# A minibinder against a cupin domain-containing protein

The surface that this binder covered on its target, a cupin domain-containing protein, comprised a stretch of β-strand, the loop that follows it, and an adjoining pocket lined with histidines and hydrophobic side chains. The binder, 69 residues long, met that surface with its third and fourth helices and its C-terminal tail. All structures and effects described here were predicted by a structural model and, though plausible, have not been verified by experiment.

Target sequence: MRYALALLGLIAAQAVLADTPASAPPPPMDVHYDVPQDKGPQHVNAVLRVFPVGGSSGWHTHPGAEIAYLIEGEMTLERAGQPTRTLRAGESFMVPRGLAHNGANIGKVPARLAITYVTDKDAPVRGPTPAPQHADH

Starting binder sequence: SLIDELLAEMRAAGISEADVEEVRRKAEEKKRELSDEDFAQLIRNLRAFVRSGESAKEIIYAVESGPGI

Co-folded model of the target and the binder:
Amino acid sequence: MRYALALLGLIAAQAVLADTPASAPPPPMDVHYDVPQDKGPQHVNAVLRVFPVGGSSGWHTHPGAEIAYLIEGEMTLERAGQPTRTLRAGESFMVPRGLAHNGANIGKVPARLAITYVTDKDAPVRGPTPAPQHADH
Amino acid sequence: SLIDELLAEMRAAGISEADVEEVRRKAEEKKRELSDEDFAQLIRNLRAFVRSGESAKEIIYAVESGPGI
């Protein structure tokens, strides 16, 4: 009788320890982008970017899509006409052609991103923005 | 200038004159390529790398990469 109660306690403790994640699974990444039919050849550029604590990209555009995955850190993403997103490690985003945006590291460690650009061939990846104080609605 | 401020911080952090000069050359190249706003943002990012104690190698790659995303 005394051993049965101790055994149940051990099973419950093991179940609690088994529920403690060794690592969280990454959130799903499922980003879709169709290149418009009226665009010519595309260049794909896949890079690893690091933003220092307090660093940011500044407002800009691309002549194509940016598809990104936050590997480590915490960032804000501002996209014109959209609420600011706060991103944590394992989250992803897409910025479509011509949409003005700004990414900033608001965390306490360097932010690391895997980024793929799908942009017009022979155009600069970083394009200009009119950088209005408020995005047009 | 924004470049002079960056280089002074790199020297104060103990970065070698050879690496400081490499960053100067690359930053001057980026200044010709980028708008004033984008260049200022790049310099702010580079100074943040210096203040966090990143190696000169990381700072050189950051200047080559531009302001990012």

Each mutant carried one swap in the binder and was compared with the parent sequence, meaning the best design up to that point.

## Helix 3 and the tail

The first mutant was N45E, in helix 3. Binder N45 had rested against target P52 and hydrogen-bonded to the backbone of target S56. When N45E went into the binder, predicted affinity fell sharply, and the binder could no longer be placed reliably. An asparagine amide can donate a hydrogen bond to a backbone carbonyl, whereas the longer, charged glutamate cannot, which may explain the loss.

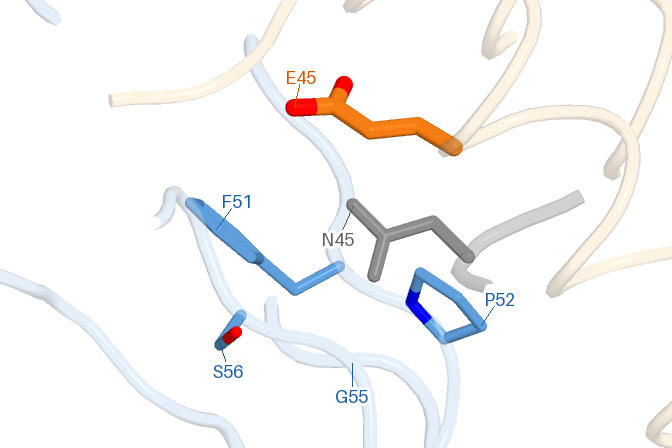
N45E near target F51, P52, G55 and S56, with the old side chain gray, the new one orange and target residues blue, as in all close-ups. Dashes in these pictures mark polar contacts in a single prediction; the text goes by what most predictions agree on, which may be fewer bonds.

In the tail, P67E replaced a proline that lay against target R126 and hydrogen-bonded through its backbone to target R49. The swap greatly reduced modelled affinity and left no trustworthy arrangement of the complex. Glutamate might seem suited to two nearby arginines, but proline's restraint on the tail backbone probably mattered more.

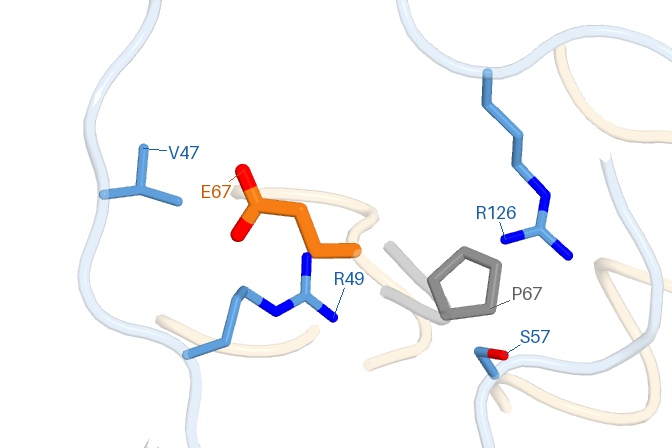
P67E laid onto the earlier design's pose, with target V47, R49, S57 and R126.

I69D changed the binder's terminal residue, which sat in the pocket against target F51, S57, E66 and I115, its backbone bonded to target H60, H62 and H101. The computed verdict was essentially no change, and the parent sequence was retained. Aspartate gave up the packing but made backbone hydrogen bonds to target H62 and Y117. Much of this residue's contribution may therefore have come from its main chain.

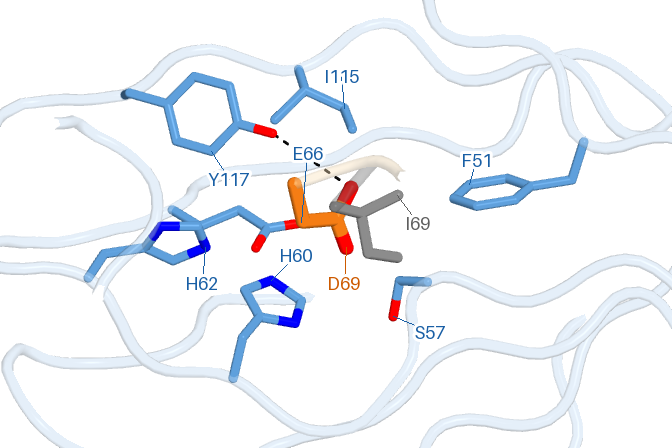
I69D among target F51, S57, H60, H62, E66, I115 and Y117.

D38Y altered a helix 3 aspartate that leaned on target R126 and formed a salt bridge with it. With tyrosine in place, expected affinity dropped steeply, and the binding mode became uncertain. A bulky neutral ring cannot supply the charge that paired with the arginine, a likely cause of the drop.

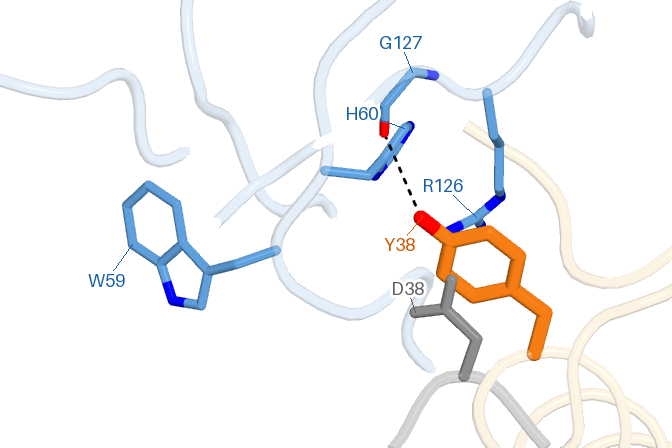
D38Y beside target W59, H60, R126 and G127.

N45D returned to the binder asparagine that touched target P52 and bonded to the backbone of target S56. This swap severely weakened predicted binding, and no dependable complex emerged. Aspartate has nearly the shape of asparagine, so extra length alone was unlikely to explain the glutamate result. Both acids removed a hydrogen-bond donor and added a negative charge.

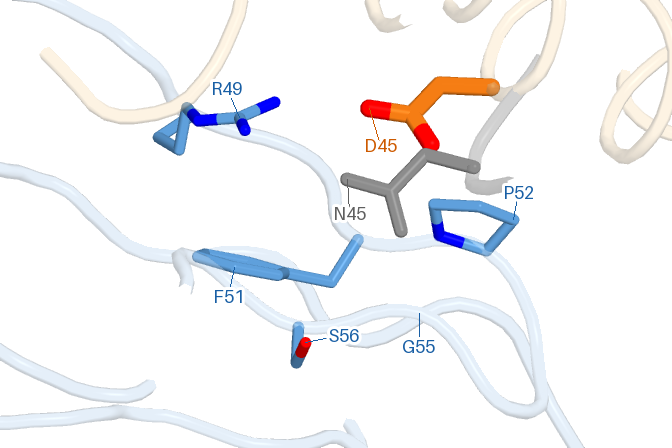
N45D with target R49, F51, P52, G55 and S56.

G68D added a side chain to a tail glycine whose backbone hydrogen-bonded to target R126. The prediction was for about the same affinity, so the swap was not kept. Aspartate lay against target R126 and formed a salt bridge, while binder E58 paired with target R112. Binder I69 gained target G103 and L113 but lost target E66 and H101. The gains and losses may have cancelled.

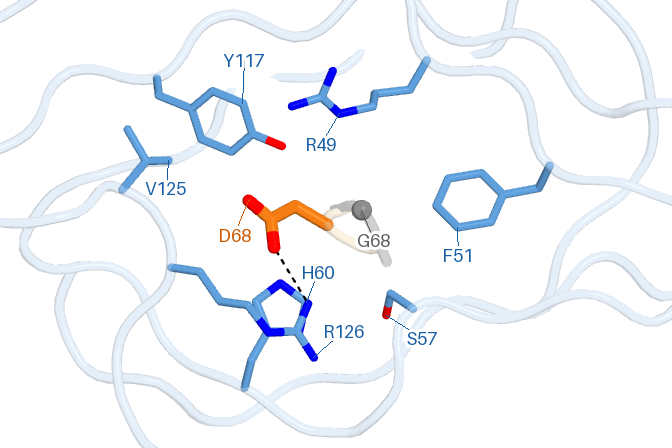
G68D amid target R49, F51, S57, H60, Y117 and R126.

## Helix 4 and the target strand

S65M changed a helix 4 serine that touched target R49 and made a backbone hydrogen bond to it. When methionine was introduced, predicted affinity rose, and this mutant became the parent sequence. Binder M65 preserved both interactions and also reached target V47. Its long, flexible, nonpolar side chain probably covered a hydrophobic spot on the strand that serine was too short to reach.

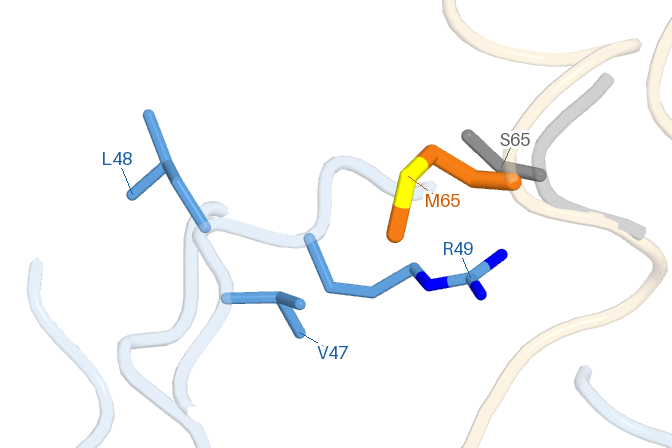
S65M alongside target V47, L48 and R49.

## Around target R126

P67Y, made with M65 now in place, exchanged the tail proline that rested on target R126. The swap cut computed affinity heavily, leaving the binder without a well-defined position. Aromatic rings can stack on arginine, yet tyrosine fared as poorly as glutamate had. Two such different replacements suggested a need for proline's compact shape or restricted backbone.

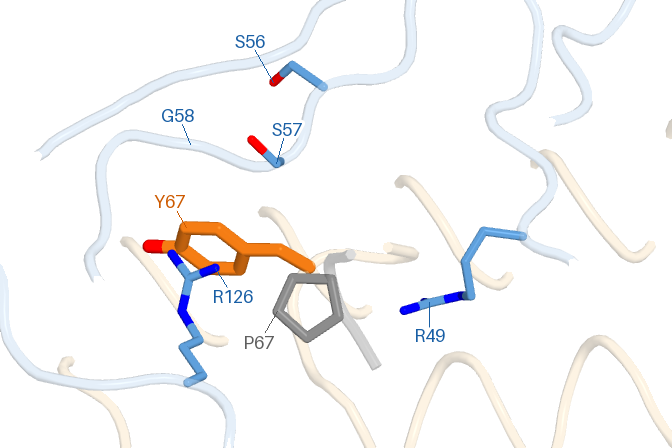
P67Y near target R49, S56, S57, G58 and R126.

D38E lengthened the binder acid that contacted target R126 through packing and a salt bridge. The modelled result was a loss. Glutamate retained both interactions, so the contacts did not explain it. An extra methylene may have worsened the geometry or added flexibility, although keeping the charge cost less than introducing tyrosine had.

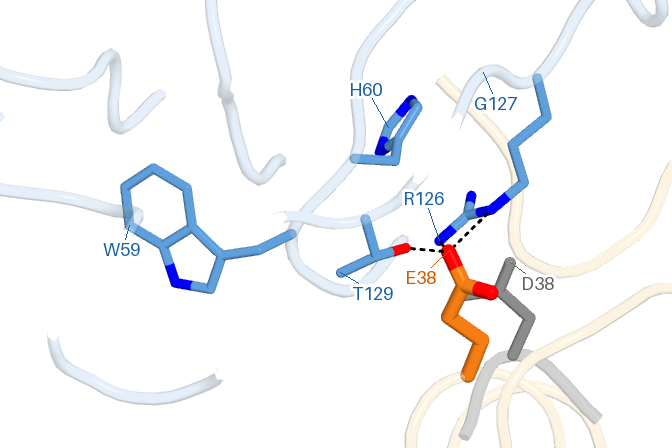
D38E next to target W59, H60, R126, G127 and T129.

G68S revisited the tail glycine whose main chain bonded to target R126. Once serine was there, expected affinity fell. It hydrogen-bonded to target R126 and, through its backbone, to target R49, while binder I69 picked up target G103 and L113. As with aspartate, added contacts brought no benefit. Perhaps a side chain here carried a conformational cost that a salt bridge could repay but a hydroxyl could not.

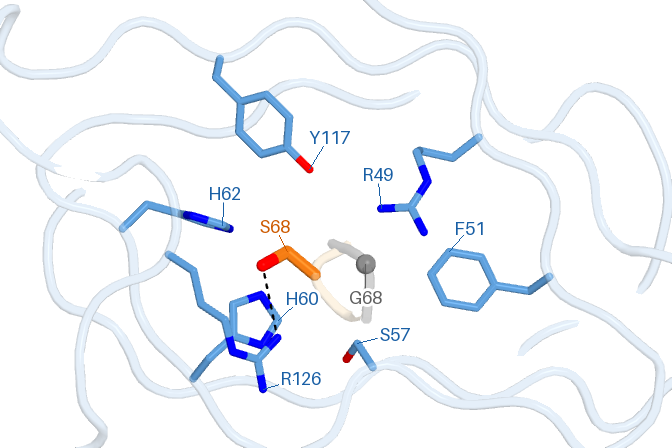
G68S with target R49, F51, S57, H60, H62, Y117 and R126.

## Helix 3 along the target loop

Q41D replaced a binder glutamine that lay on target S56 and hydrogen-bonded to both its side chain and its backbone. The swap strongly reduced predicted affinity, and the model found no convincing placement for the binder. Aspartate is shorter and lacks an amide donor, so it probably could not reproduce that grip on the serine.

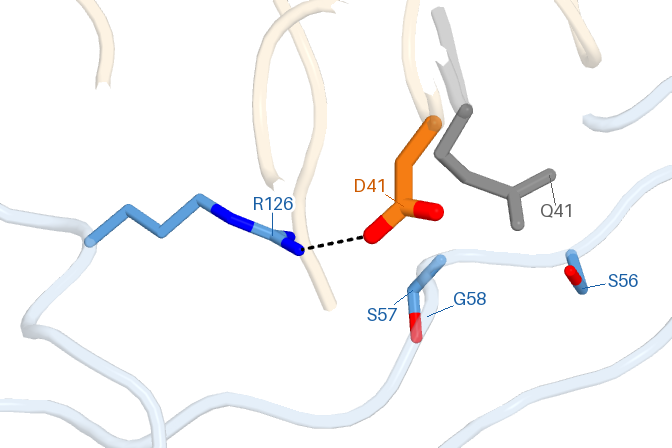
Q41D beside target S56, S57, G58 and R126.

N45I put a hydrophobic residue where the binder asparagine met target P52 and the backbone of target S56. The computed outcome was a large loss, with no reliable bound structure. Isoleucine is uncharged, so charge could not account for every failure at this position. Glutamate, aspartate and isoleucine all lack the amide, making its hydrogen bond the likeliest requirement.

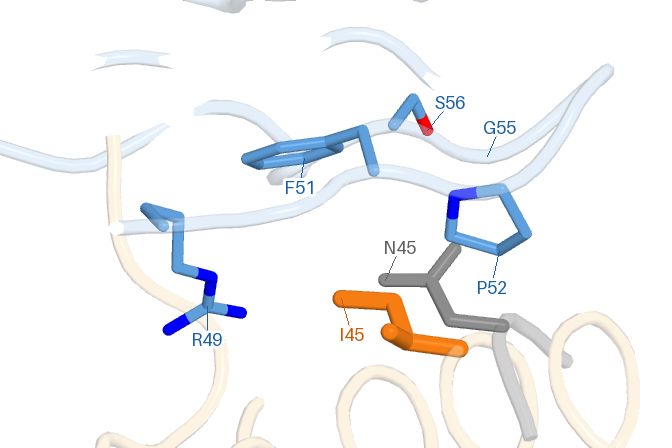
N45I near target R49, F51, P52, G55 and S56.

F49L changed the helix 3 phenylalanine that spanned target V50, F51 and P52. With leucine in the binder, modelled affinity declined. Leucine reached only target P52, and binder N45 lost its own contact with that proline. The broad aromatic face apparently covered the junction of strand and loop in a way the smaller, branched side chain could not.

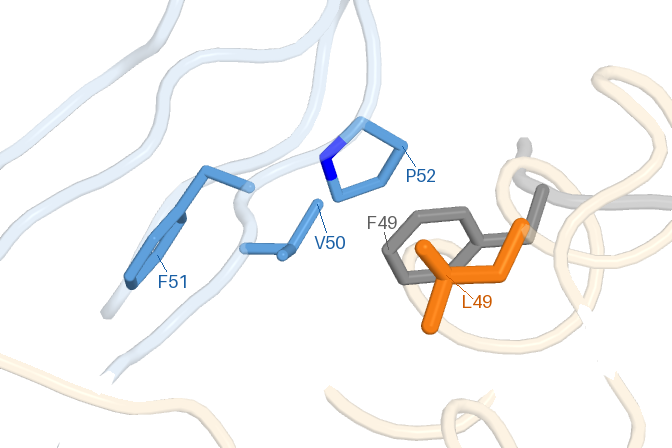
F49L against target V50, F51 and P52.

## The pocket and the tail leading into it

I69L altered the terminal isoleucine, which in this parent sequence touched target F51, H60 and E66 and made backbone bonds to target H60 and H62. The swap enhanced predicted affinity and was carried forward with M65. Leucine nestled against target F51, S57, F93 and G103, and its backbone also bonded to target H101. Since aspartate had been tolerated, hydrophobicity alone was an unlikely explanation. Moving the branch point may have let side chain and backbone fit well at the same time.

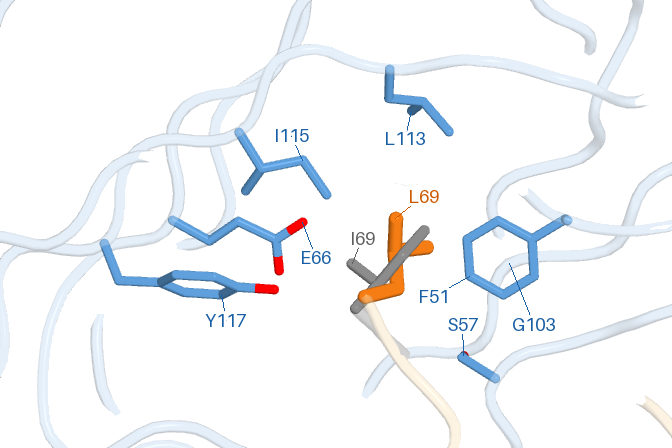
I69L among target F51, S57, E66, G103, L113, I115 and Y117.

G66A added a methyl group to the glycine just after helix 4, whose backbone hydrogen-bonded to target R49. The prediction was a major loss of affinity, and the binder's position was left unresolved. Glycine can adopt backbone angles and enter spaces that disfavor other residues, and the exit from the helix may have depended on either ability.

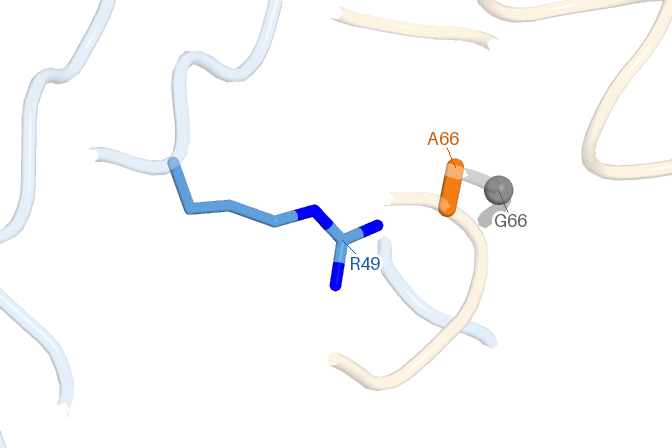
G66A next to target R49.

## The length of helix 3

E37W replaced a binder glutamate that only grazed target H137. When tryptophan took its place, computed affinity went down. The new ring lay against target H134, near the end of the target chain, a contact that did not account for the decline. Packing on a possibly mobile terminus may have offered too little to offset losing a soluble, helix-favoring residue.

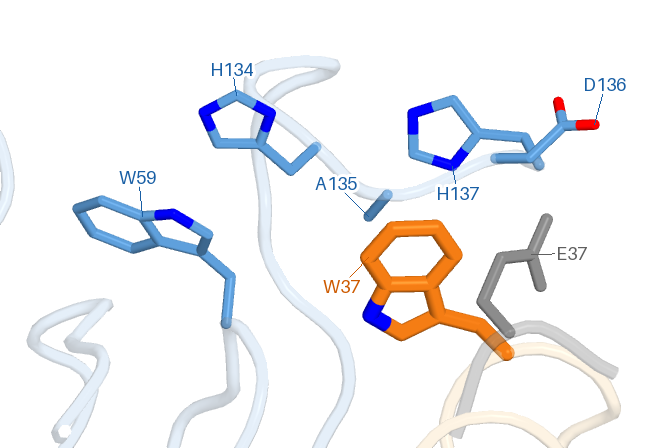
E37W with target W59, H134, A135, D136 and H137.

Farther along the helix, S52Q changed a binder serine that had no persistent contact with the target. The swap greatly enhanced predicted affinity and joined M65 and L69 in the parent sequence. Glutamine rested on target V53 and hydrogen-bonded to its backbone, although binder L69 lost touch with target F93. The longer side chain probably bridged a gap, extending the helix's hold on the target loop.

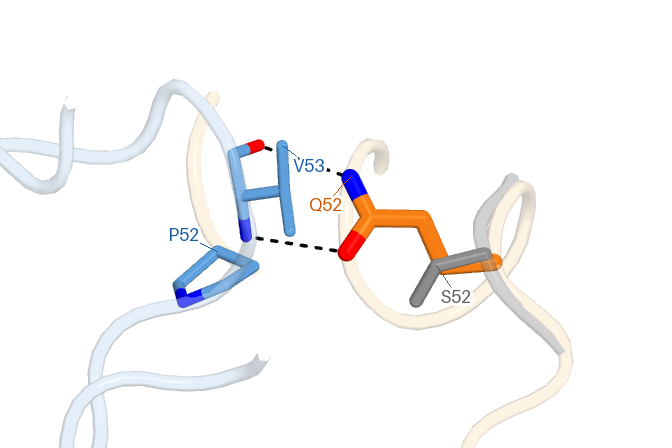
S52Q beside target P52 and V53.

F49L was then made in this new parent sequence, where the binder phenylalanine still covered target V50, F51 and P52. The modelled verdict was a large loss. Again leucine kept only target P52, and binder N45 parted from that proline. New contacts of binder Q52 with target P52 and binder P67 with target S57 evidently did not compensate, suggesting that the ring remained necessary alongside the glutamine.

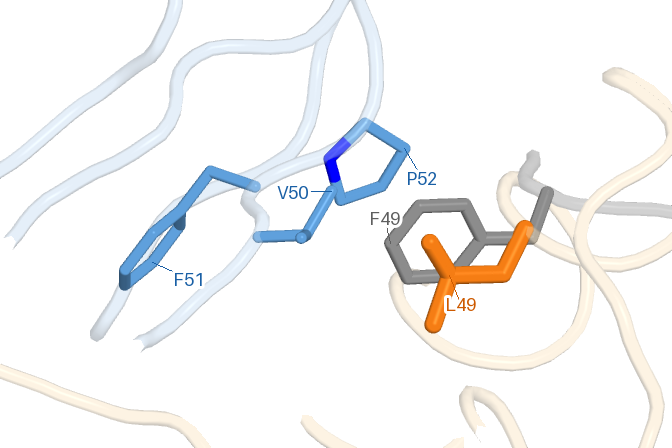
F49L in the Q52-containing binder, with target V50, F51 and P52.

## The whole interface

The best design carried S65M/I69L/S52Q. It was predicted to bind far better than the starting sequence, and its interface was modelled with confidence.

Final binder sequence: SLIDELLAEMRAAGISEADVEEVRRKAEEKKRELSDEDFAQLIRNLRAFVRQGESAKEIIYAVEMGPGL

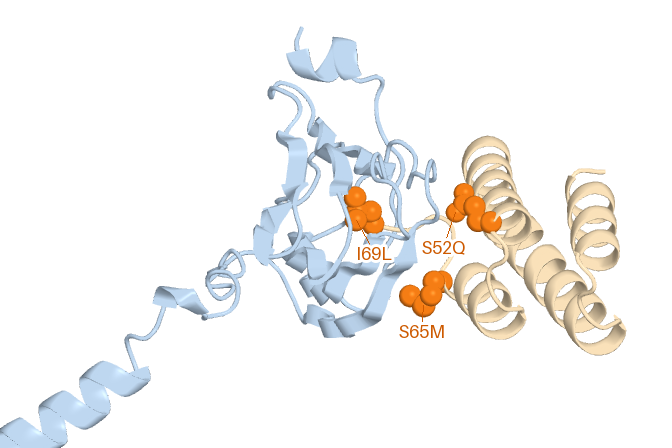
The whole final complex, with the target pale blue, the binder pale orange and the side chains that differ from the start as orange spheres.

Along helix 3, the predictions favored amide side chains able to reach the backbone of the target loop: binder Q41 and N45 at target S56, and binder Q52 at target V53. They preferred an aromatic ring at binder position 49, covering target V50 through P52, and a short acid at binder position 38 to pair with target R126. Binder A48 also touched target P52, and binder Y61 in helix 4 bonded to the backbone of target L48, but neither was varied.

Toward the C-terminus, the predictions favored a long nonpolar side chain at binder position 65 to cover target V47 and R49. The binder's G66, P67 and G68 then led the chain past target R49 and R126, and a terminal leucine sat in the pocket with its backbone bonded to the target histidines.

The predictions argued most strongly against removing the amides at binder positions 41 and 45, the charge at 38 or the ring at 49, and against replacing binder G66 or P67. Glutamate at binder position 38, serine at 68 and tryptophan at 37 were also disfavored, even though each kept or added contacts. Aspartate at binder position 68 or 69 was tolerated but offered no predicted advantage.